# Substitutions in a minibinder against chorismate mutase

The target was a chorismate mutase from the Terrabacteria group, possibly a single domain of the protein: MSKLDDARIIINECDKEMITLFKKRMSAAKMVAEYKASNNLPILDLKRENELIKRNTQILNDQELEGYYITFLEGMLKASKDYQEELIKEQNK

The starting design was an 81-residue minibinder: GPYELTDEDLDDARTYLRQVFVRNGINLSAVTEEEMQGVLDGIKEYARAHLDADTVTNDMLYAAYEAEGLDFVAAFKAANA

The two are predicted to dock like this:
Amino acid sequence: MSKLDDARIIINECDKEMITLFKKRMSAAKMVAEYKASNNLPILDLKRENELIKRNTQILNDQELEGYYITFLEGMLKASKDYQEELIKEQNK
Amino acid sequence: GPYELTDEDLDDARTYLRQVFVRNGINLSAVTEEEMQGVLDGIKEYARAHLDADTVTNDMLYAAYEAEGLDFVAAFKAANA
Repeated sequence: MSKLDDARIIINECDKEMITLFKKRMSAAKMVAEYKASNNLPILDLKRENELIKRNTQILNDQELEGYYITFLEGMLKASKDYQEELIKEQNK
Repeated sequence: GPYELTDEDLDDARTYLRQVFVRNGINLSAVTEEEMQGVLDGIKEYARAHLDADTVTNDMLYAAYEAEGLDFVAAFKAANA
């Protein structure tokens, strides 16, 4: 049994936990979208996103992984914003 | 009058520039502090020349950060091609 097989086991375990957290985070994104739709607020807030990225990269505290983590965060934020945009469109029709 | 970037603005600019660099395939460890400071100095000069302290918004600031960041990306890629 190889180190590759060991790594794949860990990845699969992480993926299960990440799915659970993704659903939870997207539920919060839905709550945010409903608030913004009711208050006619824009979805995009670059300063707030920048603060989130700054805070999380500081907690990460890993120069080797920082760039990859930024890519990860931006993908997550894009998914969240795209979902919020769709929910607001459905509410405003 | 002319807009002078605050220390908070400069910290925000650094964070956003890292995002611009990563999006465009630049390895953050390949960007020196001297190069980063050069981009920040360019943003300072842009703000002084084109932004007004009475009307500046965060959207204007982030547009400036992105534009200066993309100029750096183009120059960096040309120099390292």

The site on the target was mostly helical and rich in glutamate. One stretch presented Leu46, Lys47, Glu49, Asn50, Glu51, Ile53 and Lys54. Another presented Glu66, Gly67, Ile70, Thr71 and Glu74, preceded by Gln63 and Glu64 in a loop. The binder faced this surface with helix 1, a loop and part of helix 3.

All structures, and all judgments of stronger, weaker or unchanged binding, were computed rather than measured. Each variant was built on and compared with the current lead, meaning the best design up to that point.

## 1. Y62F

Binder Tyr62, in helix 3, lay against target Leu46, Lys47 and Asn50 and hydrogen-bonded to Asn50. Versus the starting design, Y62F was predicted to bind better, and it became the current lead.

Phe62 kept the same neighbors without the hydrogen bond. The ring was probably the useful part: a hydroxyl must shed water to enter an interface, and its new bond does not always repay that cost.

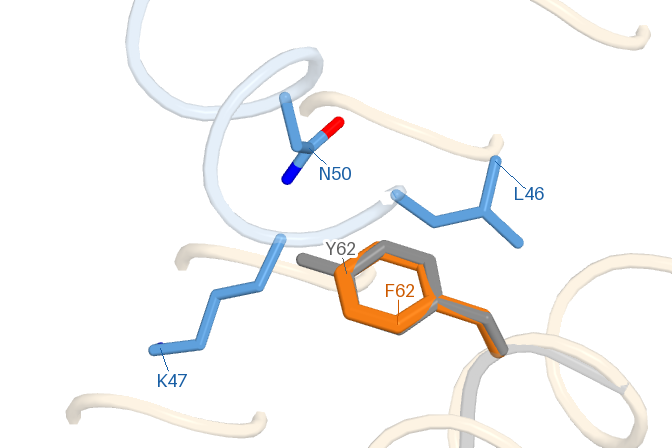
Y62F, with the old side chain in gray, the new one in orange, and target Leu46, Lys47 and Asn50 in blue. Dashes in these pictures mark polar contacts in a single prediction; the description keeps to bonds found in a majority of the models.

## 2. T15W/R23Y

In binder helix 1, Thr15 touched target Asn50 and Lys54, while Arg23 rested against Glu74 and formed a salt bridge with it. For T15W/R23Y, the computed verdict on binding was neutral, so the lead stayed unchanged.

Trp15 contacted target Lys54, Thr57 and Gln58, and Tyr23 only grazed Glu74. Both substitutions may have mattered little, or a gain from one may have offset a loss from the other.

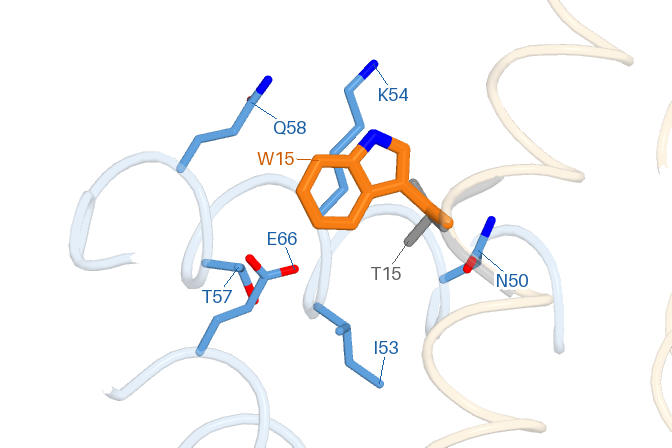
T15W near target Asn50, Lys54, Thr57 and Gln58.

## 3. Q19R

Binder Gln19, in helix 1, hydrogen-bonded to target Asn50 and leaned on Ile53. The call for Q19R was that predicted binding went up sharply, and the substitution was carried forward.

Arg19 preserved those contacts and added salt bridges to target Glu49 and Glu74, although binder Arg23 lost its packing against Glu74. The likely explanation was that arginine's long chain and broad, positively charged tip could link acidic residues on both stretches of the site while still engaging Asn50.

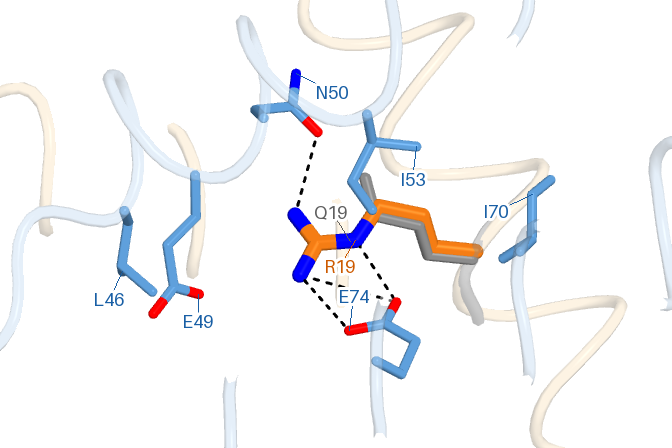
Q19R among target Glu49, Asn50, Ile53 and Glu74.

## 4. D12L/R19H

Binder Asp12, in helix 1, formed a salt bridge with target Lys47 and a backbone hydrogen bond with Asn50. Binder Arg19 engaged Glu49, Asn50, Ile53 and Glu74. After D12L/R19H, the modelled interface was plausibly far less stable, and the pair was dropped.

The binder could not be placed reliably on the target, leaving no new contacts to interpret. Leucine is uncharged and histidine usually neutral, so lost charge pairing was a reasonable suspect, though neither substitution was isolated.

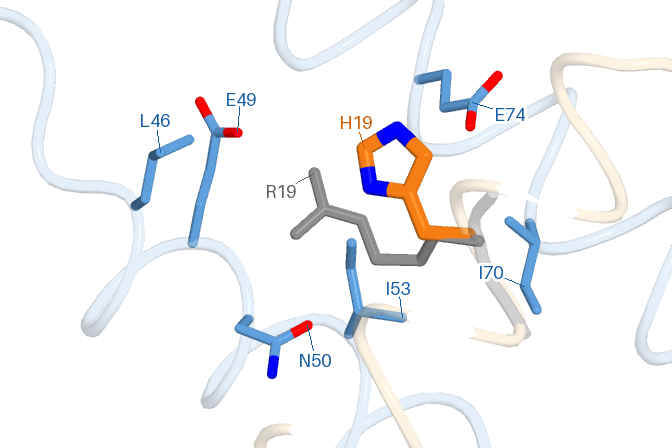
R19H with target Glu49, Asn50, Ile53 and Glu74.

## 5. R19M

This variant replaced only binder Arg19, the salt-bridge partner of target Glu49 and Glu74. Relative to the current lead, R19M greatly reduced predicted binding, so arginine stayed.

Met19 settled against target Ile70 and Glu74, without the salt bridges or the hydrogen bond to Asn50. Elsewhere, binder Asp11 gained contact with Lys54. Methionine is long and flexible but uncharged, which suggested that reach alone could not replace arginine's polar interactions.

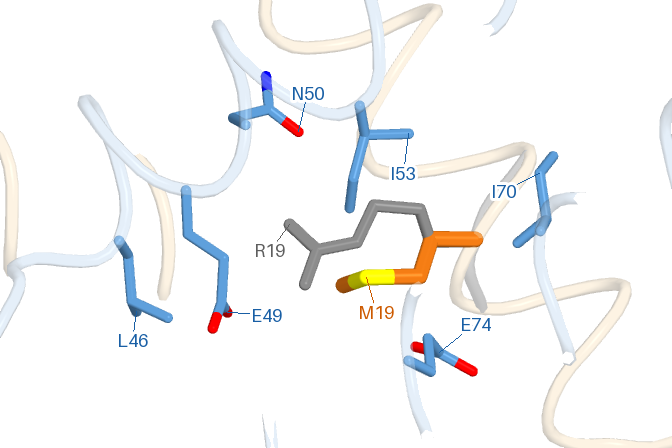
R19M beside target Glu49, Asn50, Ile70 and Glu74.

## 6. V22R

Binder Val22, in helix 1, sat against target Gly67 and Ile70. The expected effect of V22R on affinity was strongly detrimental, and valine was retained.

Arg22 kept both neighbors and added hydrogen bonds to target Thr71 and the backbone of Gly67, so the contacts did not explain the loss. Perhaps the close approach allowed by glycine suited a compact nonpolar group and made a large, charged one costly to accommodate.

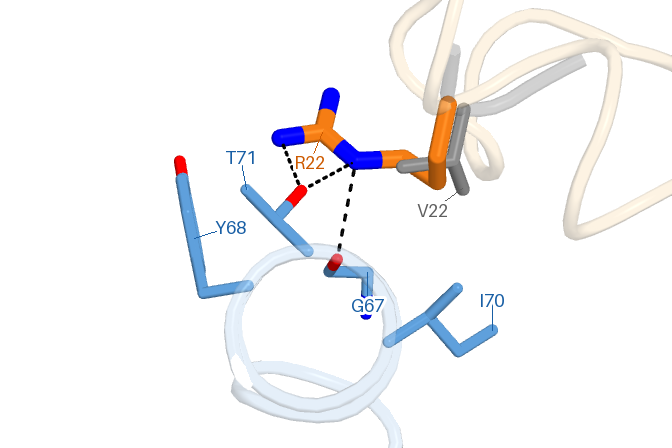
V22R facing target Gly67, Tyr68, Ile70 and Thr71.

## 7. L28Y/F62T

Leu28, in the binder's loop, touched target Glu66, while binder Phe62 covered Leu46, Lys47 and Asn50. Versus the current lead, L28Y/F62T was predicted to bind far worse and was set aside.

No dependable arrangement of the complex emerged. The variant enlarged a loop residue and removed an aromatic ring from helix 3, and this comparison alone could not apportion the loss between them.

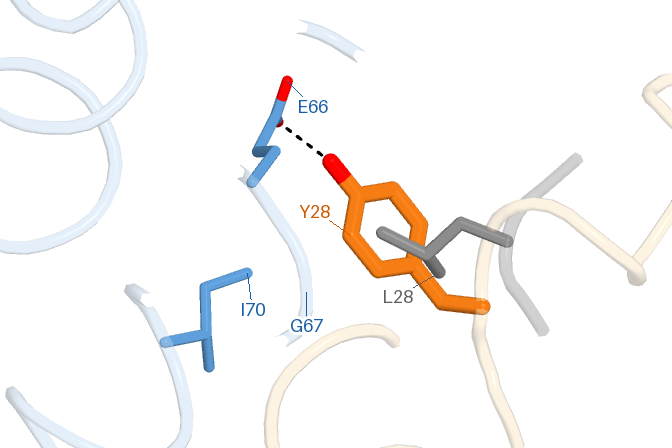
L28Y near target Glu66, Gly67 and Ile70.

## 8. L28H

Here binder Leu28, resting on target Glu66, was changed alone. For L28H, the computed binding verdict was unfavorable, and the lead kept leucine.

His28 still touched Glu66, so no lost partner accounted for the result. A flat, polar ring may have fitted this spot less comfortably than leucine's branched hydrocarbon, which can lie along the nonpolar stem of a glutamate.

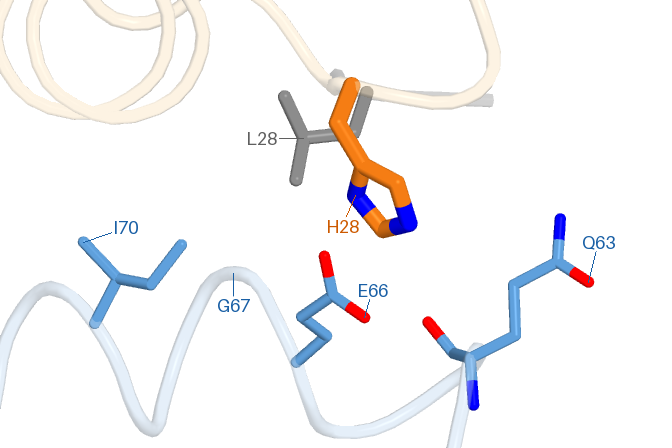
L28H with target Gln63, Glu66, Gly67 and Ile70.

## 9. R18K/S29K

In the current lead, Arg18 of helix 1 only brushed target Glu66 and Ile70, and Ser29 in the loop had no consistent partner. The call for R18K/S29K was that predicted binding rose, and both substitutions joined the lead.

Lys18 formed a salt bridge with target Glu66, and Lys29 lay against Glu64 and paired with its charge. Binder Leu28 also gained contact with Gly67. Better charge matching along this acidic patch probably helped, but neither lysine could be credited separately.

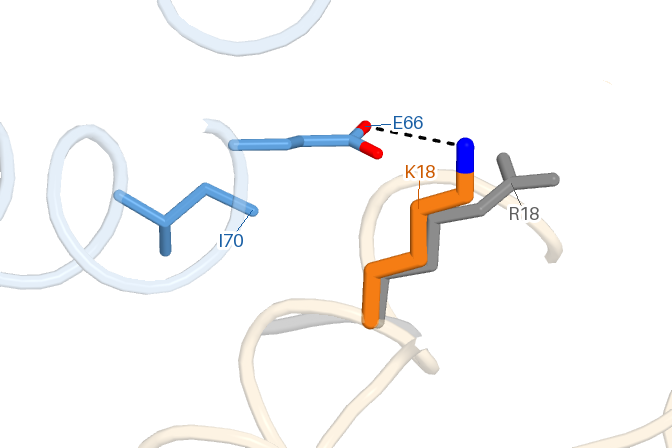
R18K beside target Glu66 and Ile70.

## 10. Y16T/L28M

Binder Tyr16, in helix 1, lay against target Asn50, and binder Leu28 touched Glu66 and Gly67. With Y16T/L28M, the modelled interface was plausibly much less stable, so neither was kept.

Thr16 hydrogen-bonded to Asn50, and Met28 contacted Glu66 and Ile70. Binder Asp11 gained a salt bridge to target Lys54, but binder Thr15 lost contact with Lys54, as did Phe62 with Asn50. Looser packing across the site may have outweighed the new polar bonds, with either substitution potentially responsible.

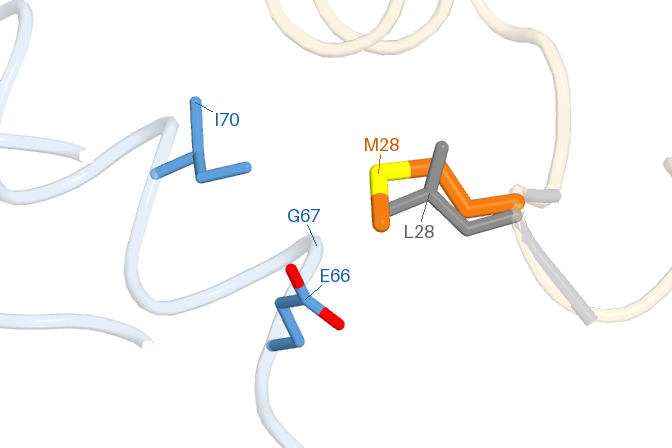
L28M near target Glu66, Gly67 and Ile70.

## 11. Y16R

This time binder Tyr16, the neighbor of target Asn50, was replaced by itself. Relative to the current lead, Y16R reduced predicted binding greatly and was not adopted.

Arg16 also lay against Asn50, leaving the drop unexplained by contacts alone. Tyrosine's ring may have supported the surrounding packing in a way that flexible, charged arginine could not, a reading also consistent with the threonine-containing variant.

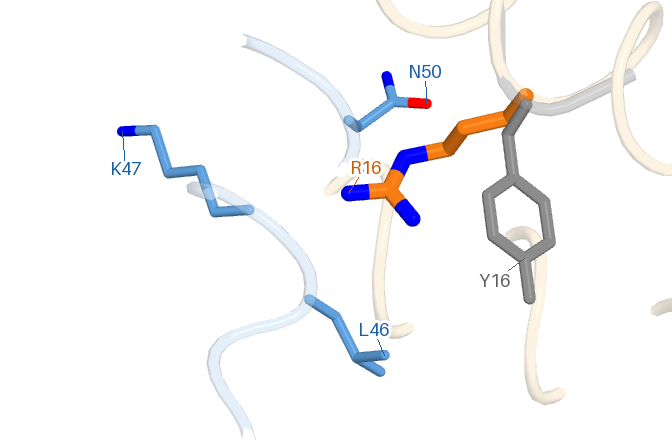
Y16R facing target Leu46, Lys47 and Asn50.

## 12. E8R/D12A

Glu8 and Asp12, in binder helix 1, each formed a salt bridge with target Lys47, but both also sat near the negatively charged Glu51. The expected effect of E8R/D12A on affinity was detrimental, and both acidic residues stayed.

Arg8 found no lasting partner, and Ala12 kept only the backbone hydrogen bond with target Asn50. Binder Asp11 gained a salt bridge to Lys54. Taken together, attraction to Lys47 seemed to be worth more than relief from repulsion by Glu51.

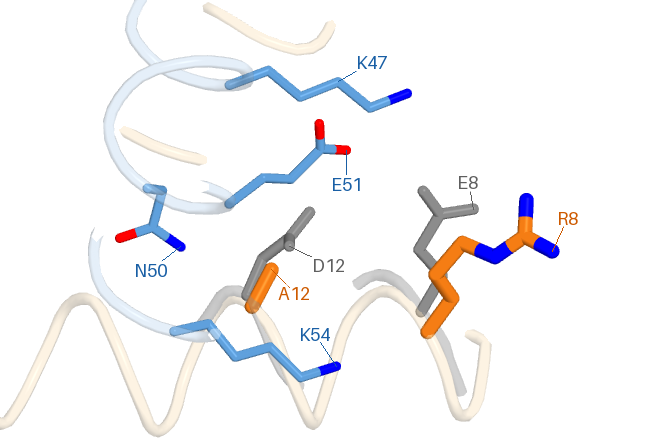
E8R/D12A with target Lys47, Asn50, Glu51 and Lys54.

## 13. F62T

Binder Phe62, spanning target Leu46, Lys47 and Asn50, was now changed to threonine with the loop left alone. Versus the current lead, F62T was predicted to bind far worse, so phenylalanine remained.

Thr62 reached only Leu46, and the salt bridge between binder Glu8 and target Lys47 disappeared. Threonine was probably too small to cover the surface that both tyrosine and phenylalanine had reached. The ring may also have helped position Lys47.

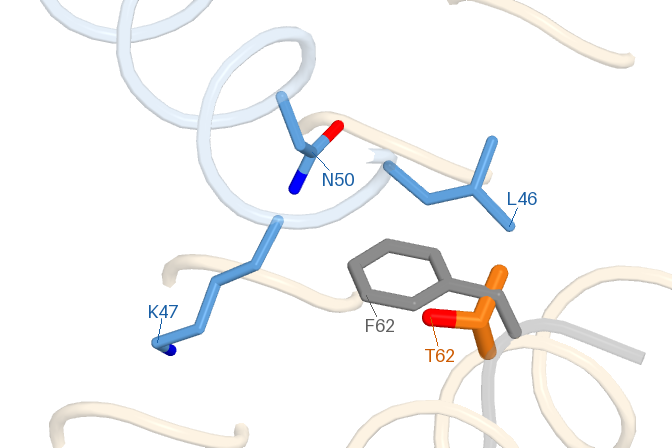
F62T beside target Leu46, Lys47 and Asn50.

## 14. R19K/F62L

Binder Arg19 linked target Glu49, Asn50, Ile53 and Glu74, while binder Phe62 rested on Leu46, Lys47 and Asn50. For R19K/F62L, the computed binding verdict was strongly unfavorable, and the lead was unchanged.

The binder's placement was too uncertain to assign contacts. Lysine retains the charge but lacks arginine's branched hydrogen-bonding tip, and leucine is nonpolar but lacks a ring. Either difference, or both, could have mattered.

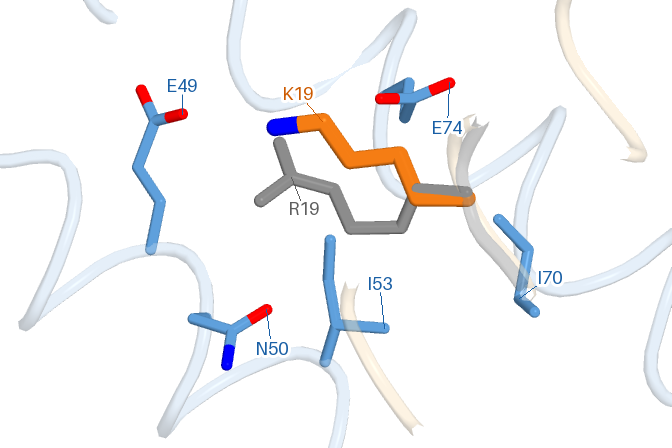
R19K among target Glu49, Asn50, Ile53 and Glu74.

## 15. L28F

Binder Leu28 touched target Glu66 and Gly67, immediately beside Lys29 in the binder's loop. The call for L28F was that predicted binding went down, and it was not carried forward.

Phe28 kept those contacts and also reached target Ile70, but Lys29 lost its packing and salt bridge with Glu64. The ring may have shifted the loop at its neighbor's expense. As with histidine, a rigid aromatic group appeared to fit less well than leucine.

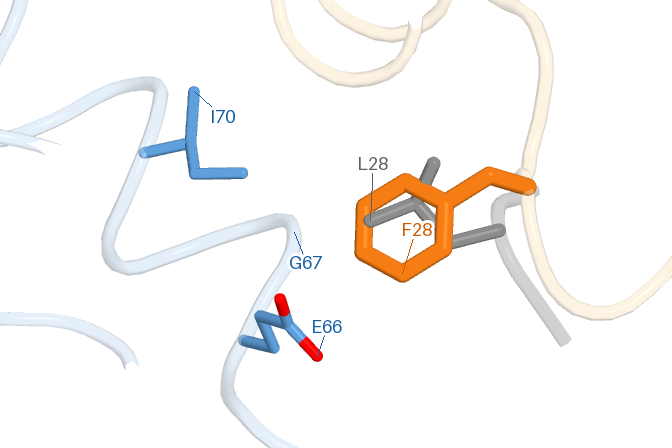
L28F with target Glu66, Gly67 and Ile70.

## 16. R23M

Binder Arg23, in helix 1, formed a salt bridge with target Glu74. After R23M, the modelled interface was plausibly as stable as before, and the lead retained arginine.

Met23 rested against Glu74 without charge pairing, while binder Lys29 lost its packing against Glu64. The charge at position 23 seemed dispensable, perhaps because Arg19 already paired with Glu74. The neutral result for T15W/R23Y agreed with that interpretation.

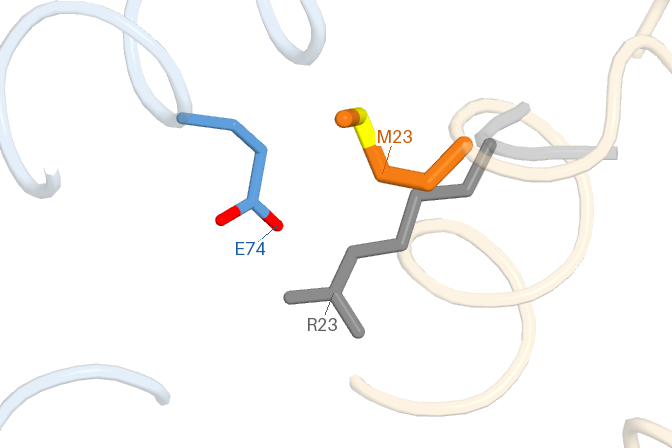
R23M beside target Glu74.

## 17. D12Q

Binder Asp12 paired with target Lys47, made a backbone hydrogen bond with Asn50 and lay near Glu51. The expected effect of D12Q on affinity was detrimental, so aspartate stayed.

Gln12 kept the backbone bond, nestled against Asn50 and added hydrogen bonds to Asn50 and Glu51, but lost the salt bridge. These neutral interactions apparently could not replace the attraction to Lys47, in keeping with the other variants that removed Asp12.

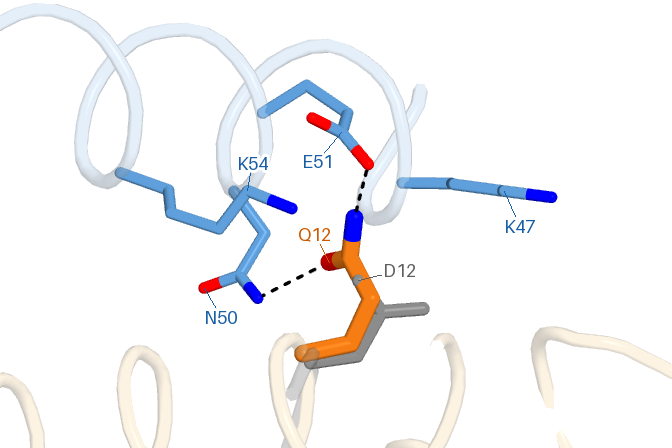
D12Q near target Lys47, Asn50, Glu51 and Lys54.

## The best design and what the predictions favored

The best design carried Y62F, Q19R and R18K/S29K: GPYELTDEDLDDARTYLKRVFVRNGINLKAVTEEEMQGVLDGIKEYARAHLDADTVTNDMLFAAYEAEGLDFVAAFKAANA

It was predicted to bind far better than the starting design, and its interface was modelled with confidence.

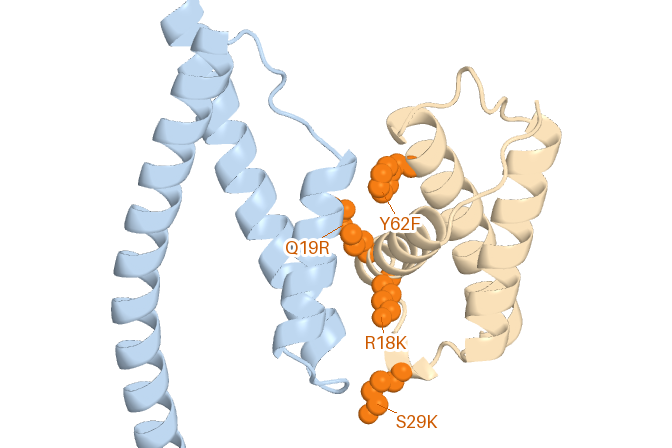
The whole final complex, with the target in pale blue, the binder in pale orange and the side chains that differ from the start as orange spheres.

The predictions favored positive binder residues facing the target's glutamates. The clearest case was Arg19, which bridged target Glu49 and Glu74 while hydrogen-bonding to Asn50. Lys18 and Lys29 were favored as a pair, opposite Glu66 and Glu64. Near target Lys47 the preferred charge reversed, favoring binder Asp12 and possibly Glu8, which was never changed alone. Binder position 23 tolerated losing its charge.

For packing, the predictions favored phenylalanine at binder position 62, tyrosine at 16, compact valine at 22 and leucine at 28. They argued against removing the charge at 12 or 19, shrinking residue 62, placing arginine at 16 or 22, or putting a ring at 28, even where such substitutions offered extra contacts.